Mutating a minibinder against a DUF4325 domain-containing protein

The target was a DUF4325 domain-containing protein from Candidatus Nitrosocosmicus sp. SS.

Target sequence: MNMSNIPIISIKDSISPHLAIRKSVISFFEKDIIHNPSYQLKIDFSEVKSISHSFANQYLLSKKDVNKEINEINMPSNVAEMISLAQNAIDSPKRTEPIADQEIPTEELKQS

Starting binder sequence: MSERERERERARRLVRRFLRRIRRLLRRFLRRKEEKEDEETKKKVKKVTKIATLIEKQMEGILKSTSDVAEVEMITKNYLGDFLNILN

Folding the sequences together gives this model.
Amino acid sequence: MNMSNIPIISIKDSISPHLAIRKSVISFFEKDIIHNPSYQLKIDFSEVKSISHSFANQYLLSKKDVNKEINEINMPSNVAEMISLAQNAIDSPKRTEPIADQEIPTEELKQS
Amino acid sequence: MSERERERERARRLVRRFLRRIRRLLRRFLRRKEEKEDEETKKKVKKVTKIATLIEKQMEGILKSTSDVAEVEMITKNYLGDFLNILN
């Protein structure tokens, strides 16, 4: 039986062990994901040390926007946890709070 | 003391200052939200607190993997911007 030959892409090698900047997600998808001829891809999170919330948020948005089956492998627990928090934010968008530079004293109680 | 060790010390000080700022922002946020006990507020408090905990864990890993002060500064500035957005 012939095993599926799914490409594996190292996100650490493609970007950095520190996944910090939203713009690097966009570049990664353009360079390594969108133009890959395979419909199925594995993204290997081995050796990733940190991930920011903005990176995680953009990663999930970019993943949703491509027409490919992407599976993450070897995801460290701290990375998985941040991805989960970003996914929950996407699934349950927060409501816009009134704009207040500072804490609002009692005026808020009078129905601003 | 070598230049590499001096740079590592600067990175550690930068992270300590950054974490103190995160903790201060968290305490202020929790104080503001203490007056509301609705479900939406409870969910946000849990999320914000968990993110702050993750930030602290990740800073430990960053200091182990790099002593480049410029890189640490860029990472911490980005994380601070993220946290401010999450608090809003």

All structures and changes in binding were predicted by computation, and none was checked by measurement.

The first mutant changed binder Arg28 to Thr, in helix 1, where the arginine made no lasting contact with the target. The change was predicted to be neutral for binding. Threonine made none either, so the position probably lay outside the interface. The starting design remained the current lead.

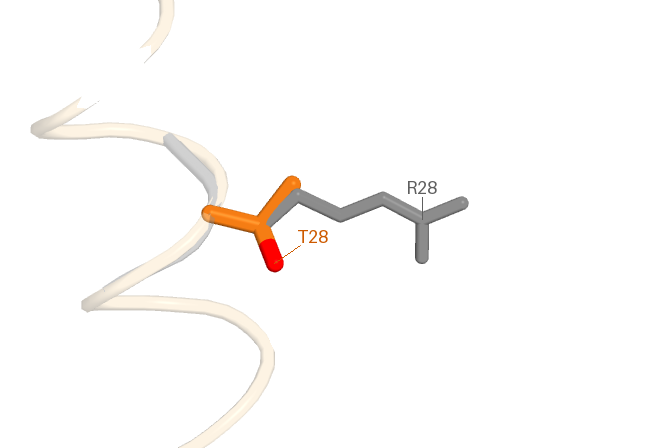
Arg28 to Thr, with no target residue near enough to draw; close-ups show old side chains in gray, new ones in orange and target residues in blue. Dashes in these pictures mark polar contacts in a single prediction; the text goes by what most predictions agree on, which may be fewer bonds.

The next mutant combined Lys33 to Arg, Tyr79 to Arg, Asp82 to Glu and Ile86 to Val. Lys33 had no stable contact. In helix 3, Tyr79 hydrogen-bonded to the target's Ile51 backbone, Asp82 to its His53 and Ser54, and Ile86 rested on its His53. This was likely a far poorer binder than the current lead. The pose moved: Arg79 bonded to target Ser50 instead, Glu82 kept Ser54 but lost His53, and Val86 lost contact. Disturbed backbone bonding may have been costly, though no single mutation could be blamed.

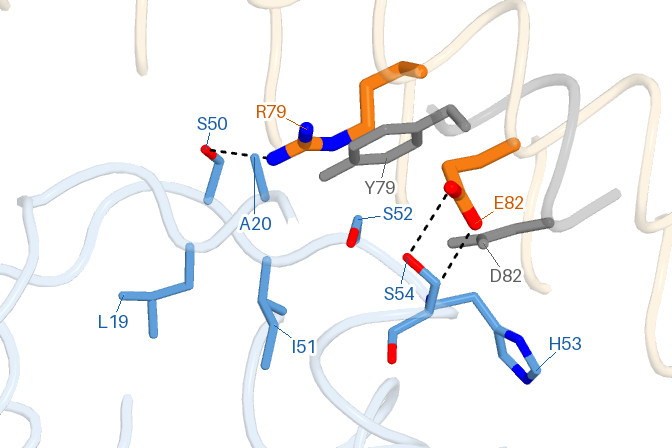
Asp82 to Glu and Tyr79 to Arg, with target Leu19, Ala20 and Ser50 through Ser54.

Another mutant carried Glu40 to Asp, Ser65 to Ala, Asn85 to Tyr and Ile86 to Val. Glu40 had grazed target Arg95, Ser65 bonded to His18, Asn85 had no stable partner and Ile86 lay against His53. The prediction looked like a large step backward. Asp40 and Ala65 lost their contacts, Tyr85 brushed target Arg22, and Val86 still reached His53. The binder shifted, and its Met74 and Asn78 lost their hold on target Ala20, Ile21 and Ser52, which perhaps contributed.

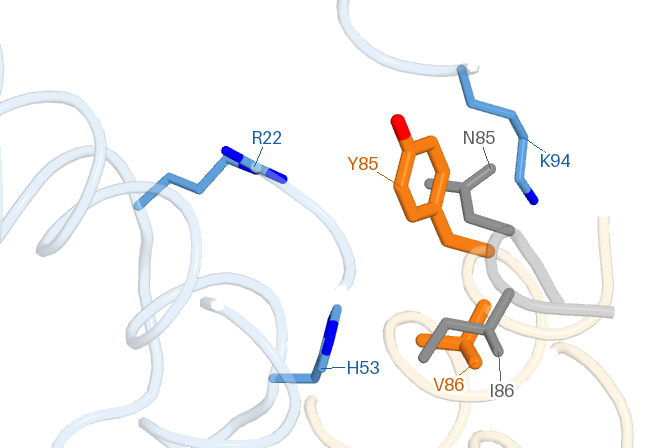
Asn85 to Tyr and Ile86 to Val, with target Arg22, His53 and Lys94.

Binder Ile62, in helix 2, sat against target His18 and Ser50. Mutating Ile62 to Glu gave a large predicted loss in affinity. Glutamate formed a hydrogen bond to His18 but left Ser50, and binder Ser65 and Asn78 lost their bonds to target His18 and Ser52. The new bond probably could not repay the cost of shielding a charge from water.

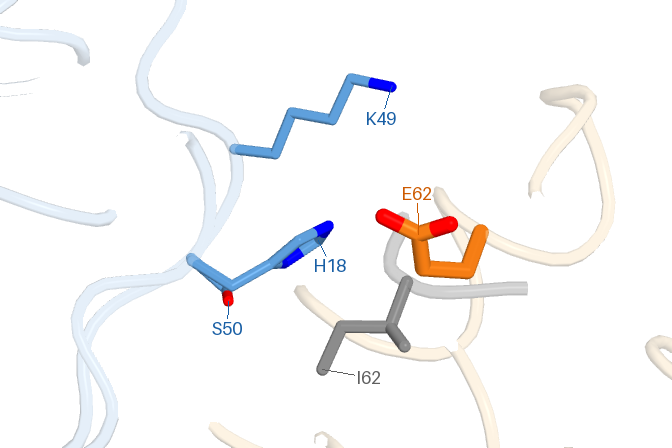
Ile62 to Glu, with target His18, Lys49 and Ser50.

Glu40 to His, Leu54 to Val, Ser65 to Glu and Asn85 to Trp came together. Of the old residues, Leu54 lay against target Glu81 and Met82, Ser65 bonded to His18, and the others made little or no contact. The set was computed to be neutral for binding. Val54 kept both partners, His40 bonded to target Arg95 and Trp85 met Ile99, while Glu65 only skimmed Lys49. Gains and losses may have cancelled, and the set was not kept.

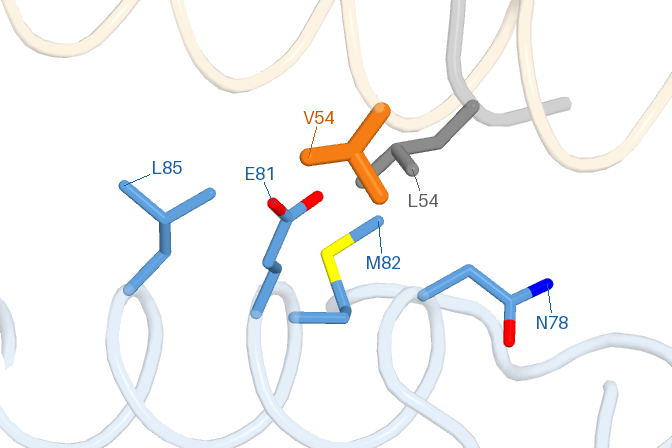
Leu54 to Val, with target Asn78, Glu81, Met82 and Leu85.

Binder Gln58, in helix 2, touched target Ser50 and hydrogen-bonded to the target's Ile51 backbone. With Gln58 to Leu, the binder was expected to be much poorer than the current lead. No reliable bound structure emerged. A leucine side chain cannot hydrogen-bond, so it probably left that backbone without a partner.

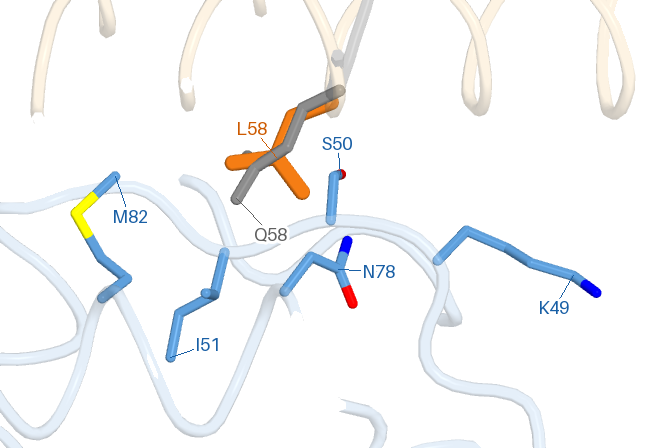
Gln58 to Leu, overlaid on the earlier pose, with target Lys49, Ser50, Ile51, Asn78 and Met82.

Leu54 to His replaced the binder leucine resting on target Glu81 and Met82. The modelled mutant looked like a major step backward, and its placement on the target was uncertain. Since valine had been tolerated in combination, the site seemed to prefer an aliphatic side chain to a polar ring.

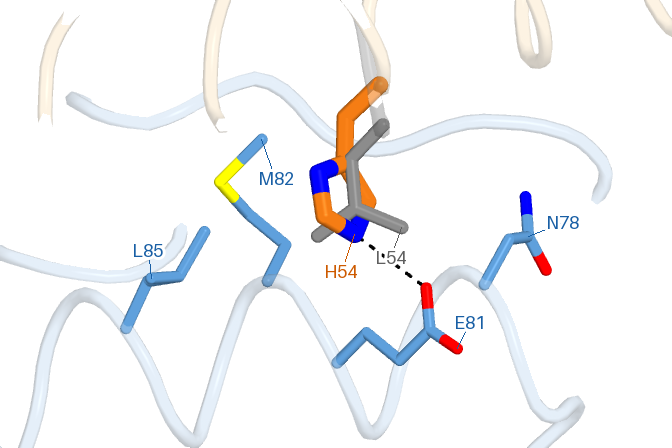
Leu54 to His, with target Asn78, Glu81, Met82 and Leu85.

Arg28 to Asn revisited the helix 1 position that lacked a target partner. The computed affinity was about unchanged. Although the pose moved, asparagine found no lasting contact, in keeping with the threonine result.

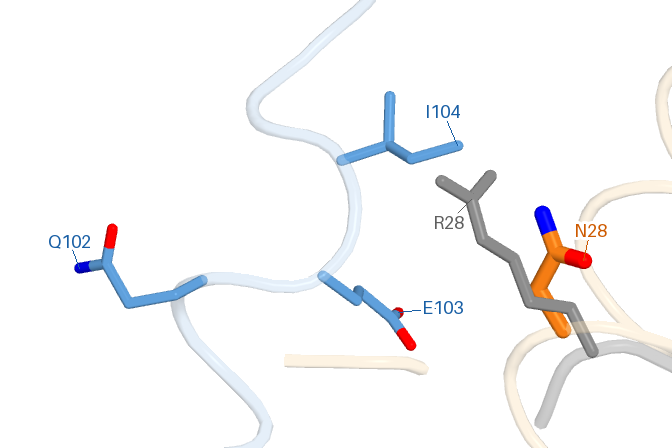
Arg28 to Asn, with target Gln102, Glu103 and Ile104.

Asn88 to Leu altered the binder's last residue, which had no stable contact. This was predicted to be neutral for binding. Leucine reached target Ile99, but a hydrophobic contact at a chain end may have been too mobile to count. The starting design was still the current lead.

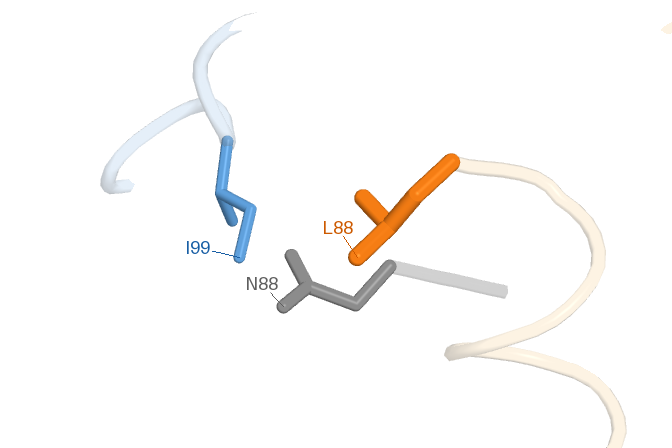
Asn88 to Leu, with target Ile99.

Binder Ile51, in helix 2, only brushed target His53 and Leu85. Ile51 to Leu likely made a better binder than the current lead, and took its place. In a shifted pose, leucine nestled against target His53, Met82 and Leu85; binder Lys47 also reached Leu85, while binder Ile86 left His53. Leucine has the same volume as isoleucine but branches farther from the backbone, which probably fitted this largely nonpolar patch better.

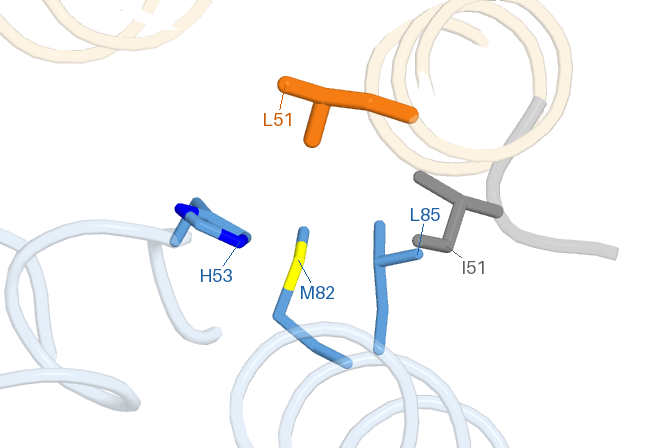
Ile51 to Leu, with target His53, Met82 and Leu85.

The next mutant combined Leu51 to Gln, Leu54 to Val, Ile62 to Met and Asn78 to Ala. The two leucines had covered the target's Met82 and its neighbours, Ile62 met His18 and Ser50, and binder Asn78 bonded to Ser52 and Ser54. The prediction looked like a long step backward, with no dependable pose. Polar glutamine on the nonpolar patch was a plausible cause, but it was not tested alone.

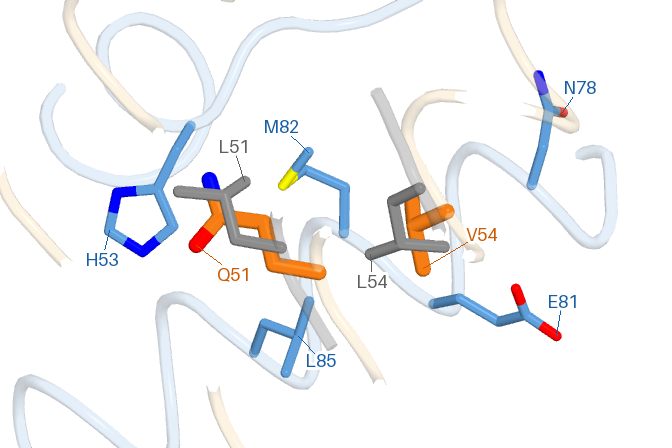
Leu54 to Val and Leu51 to Gln, with target His53, Asn78, Glu81, Met82 and Leu85.

Gln58 to Asn shortened the binder side chain that touched target Ser50 and bonded to the target's Ile51 backbone. It gave a predicted gain in affinity and became the current lead. Asparagine kept both contacts and added a hydrogen bond to target Asn78, while binder Tyr79 gained contacts with target Ile51 and the Ser52 backbone. Set beside the leucine result, this suggested that the site needed a polar group and that the shorter amide fitted more closely.

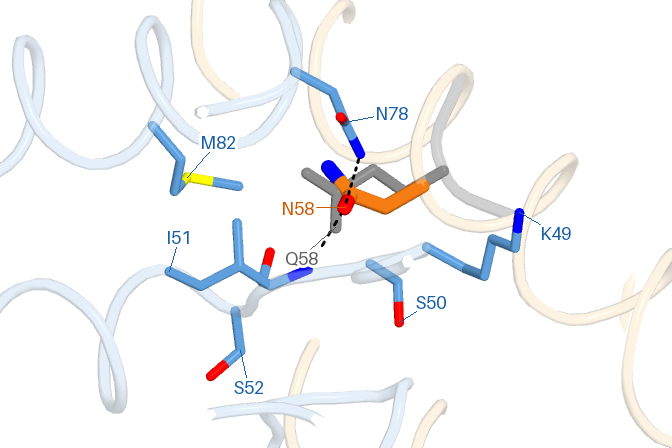
Gln58 to Asn, with target Lys49 through Ser52, Asn78 and Met82.

Ile62 to Val trimmed the binder residue lying on target His18 and Ser50. The change was computed to be neutral for binding and was not adopted. Valine retained only His18. Losing Ser50 thus seemed cheap, pointing to charge or shape as glutamate's problem.

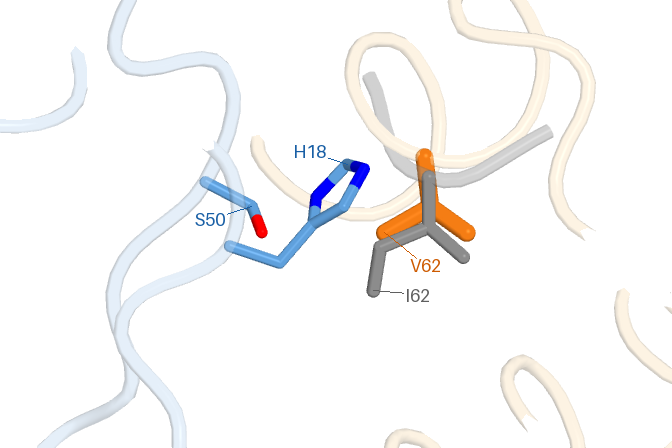
Ile62 to Val, with target His18 and Ser50.

Binder Ile75, in helix 3, lightly touched target His18 and Ala20. Ile75 to Arg was likely a much poorer binder than the current lead. Arginine made the same faint contacts, which did not explain the result. However, binder Asn78 lost its bonds to target Ser52 and Ser54, and Tyr79 its bond to Ser52, so the long charged side chain may have unsettled its neighbours.

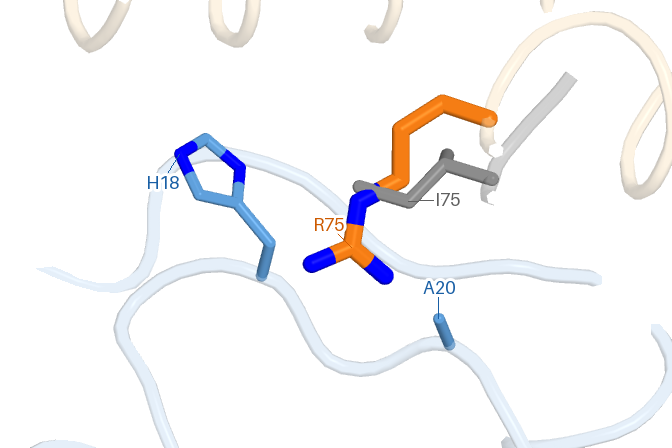
Ile75 to Arg, with target His18 and Ala20.

Lys47 to Tyr, Gly61 to Asn, Ile62 to Val and Asn78 to Ile were made together. Lys47 had leaned on target Leu85, Gly61 grazed His18 and Lys49, Ile62 met His18 and Ser50, and binder Asn78 bonded to Ala20, Ser52 and Ser54. This mutant looked like an improvement in the prediction and became the current lead. Tyr47 lay on target Leu85 and Ala89 and hydrogen-bonded to His53 and the Leu85 backbone. Asn61 bonded to the target's Lys49 backbone, Val62 kept His18, and Ile78 traded its hydrogen bonds for nonpolar contact with Ala20. Valine alone had been neutral, so the gain probably arose among the other mutations, whose shares could not be separated.

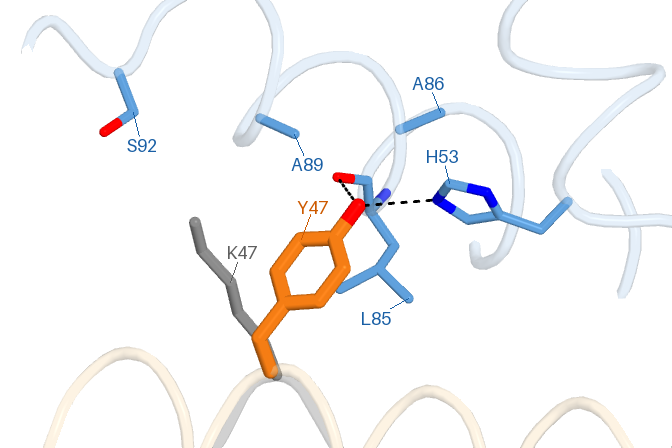
Lys47 to Tyr, with target His53, Leu85, Ala86, Ala89 and Ser92.

Another mutant carried Glu40 to Ser, Lys46 to Gln, Ser65 to Asp and Tyr79 to Phe. Glu40 and Lys46 had no stable partners, Ser65 bonded to target His18, and Tyr79 lay on target Ile51 and Ser52, bonding to the former's backbone. Predicted affinity stayed about the same, so the current lead stood. Asp65 kept the His18 bond and also touched Lys49, while Phe79 kept the packing without the bond. The hydroxyl was either dispensable or compensated for.

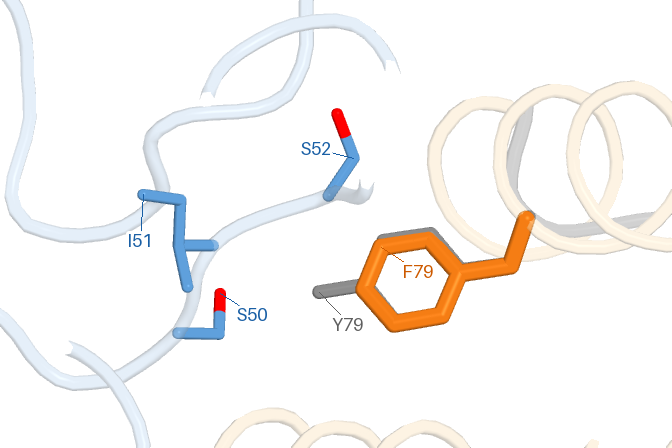
Tyr79 to Phe, with target Ser50, Ile51 and Ser52.

The best design overall carried Lys47 to Tyr, Ile51 to Leu, Gln58 to Asn, Gly61 to Asn, Ile62 to Val and Asn78 to Ile. It was predicted to bind far better than the starting design, with a confidently modelled interface.

Final binder sequence: MSERERERERARRLVRRFLRRIRRLLRRFLRRKEEKEDEETKKKVKYVTKLATLIEKNMENVLKSTSDVAEVEMITKIYLGDFLNILN

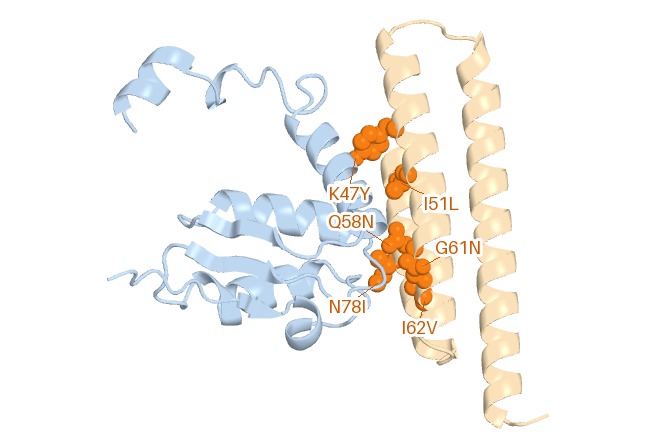
The final complex, with the target in pale blue, the binder in pale orange and side chains that differ from the start as orange spheres.

The predictions favored an interface carried by binder helices 2 and 3. Against the target's helical patch around Met82 and Leu85, they favored leucine at binder position 51 and an aliphatic residue at 54, with Tyr47 alongside and Lys57 pairing with target Glu81. Along the target's Lys49 to Ser54 stretch, they favored hydrogen bonds to the backbone, above all from a short amide at binder position 58, joined by Asn61 and Asp82, with an aromatic ring at 79. Near target His18, Ala20 and Ile21, the best design used nonpolar side chains at binder positions 62, 74, 75 and 78. Support for Tyr47, Asn61 and Ile78 came only from their combination.

The clearest things to avoid in the binder were leucine at 58, histidine at 54, glutamate at 62 and arginine at 75, each predicted to be very costly alone. Mutations at 28 and 88 made little predicted difference, and added contacts with the target's Arg95 or Ile99 brought no evident benefit.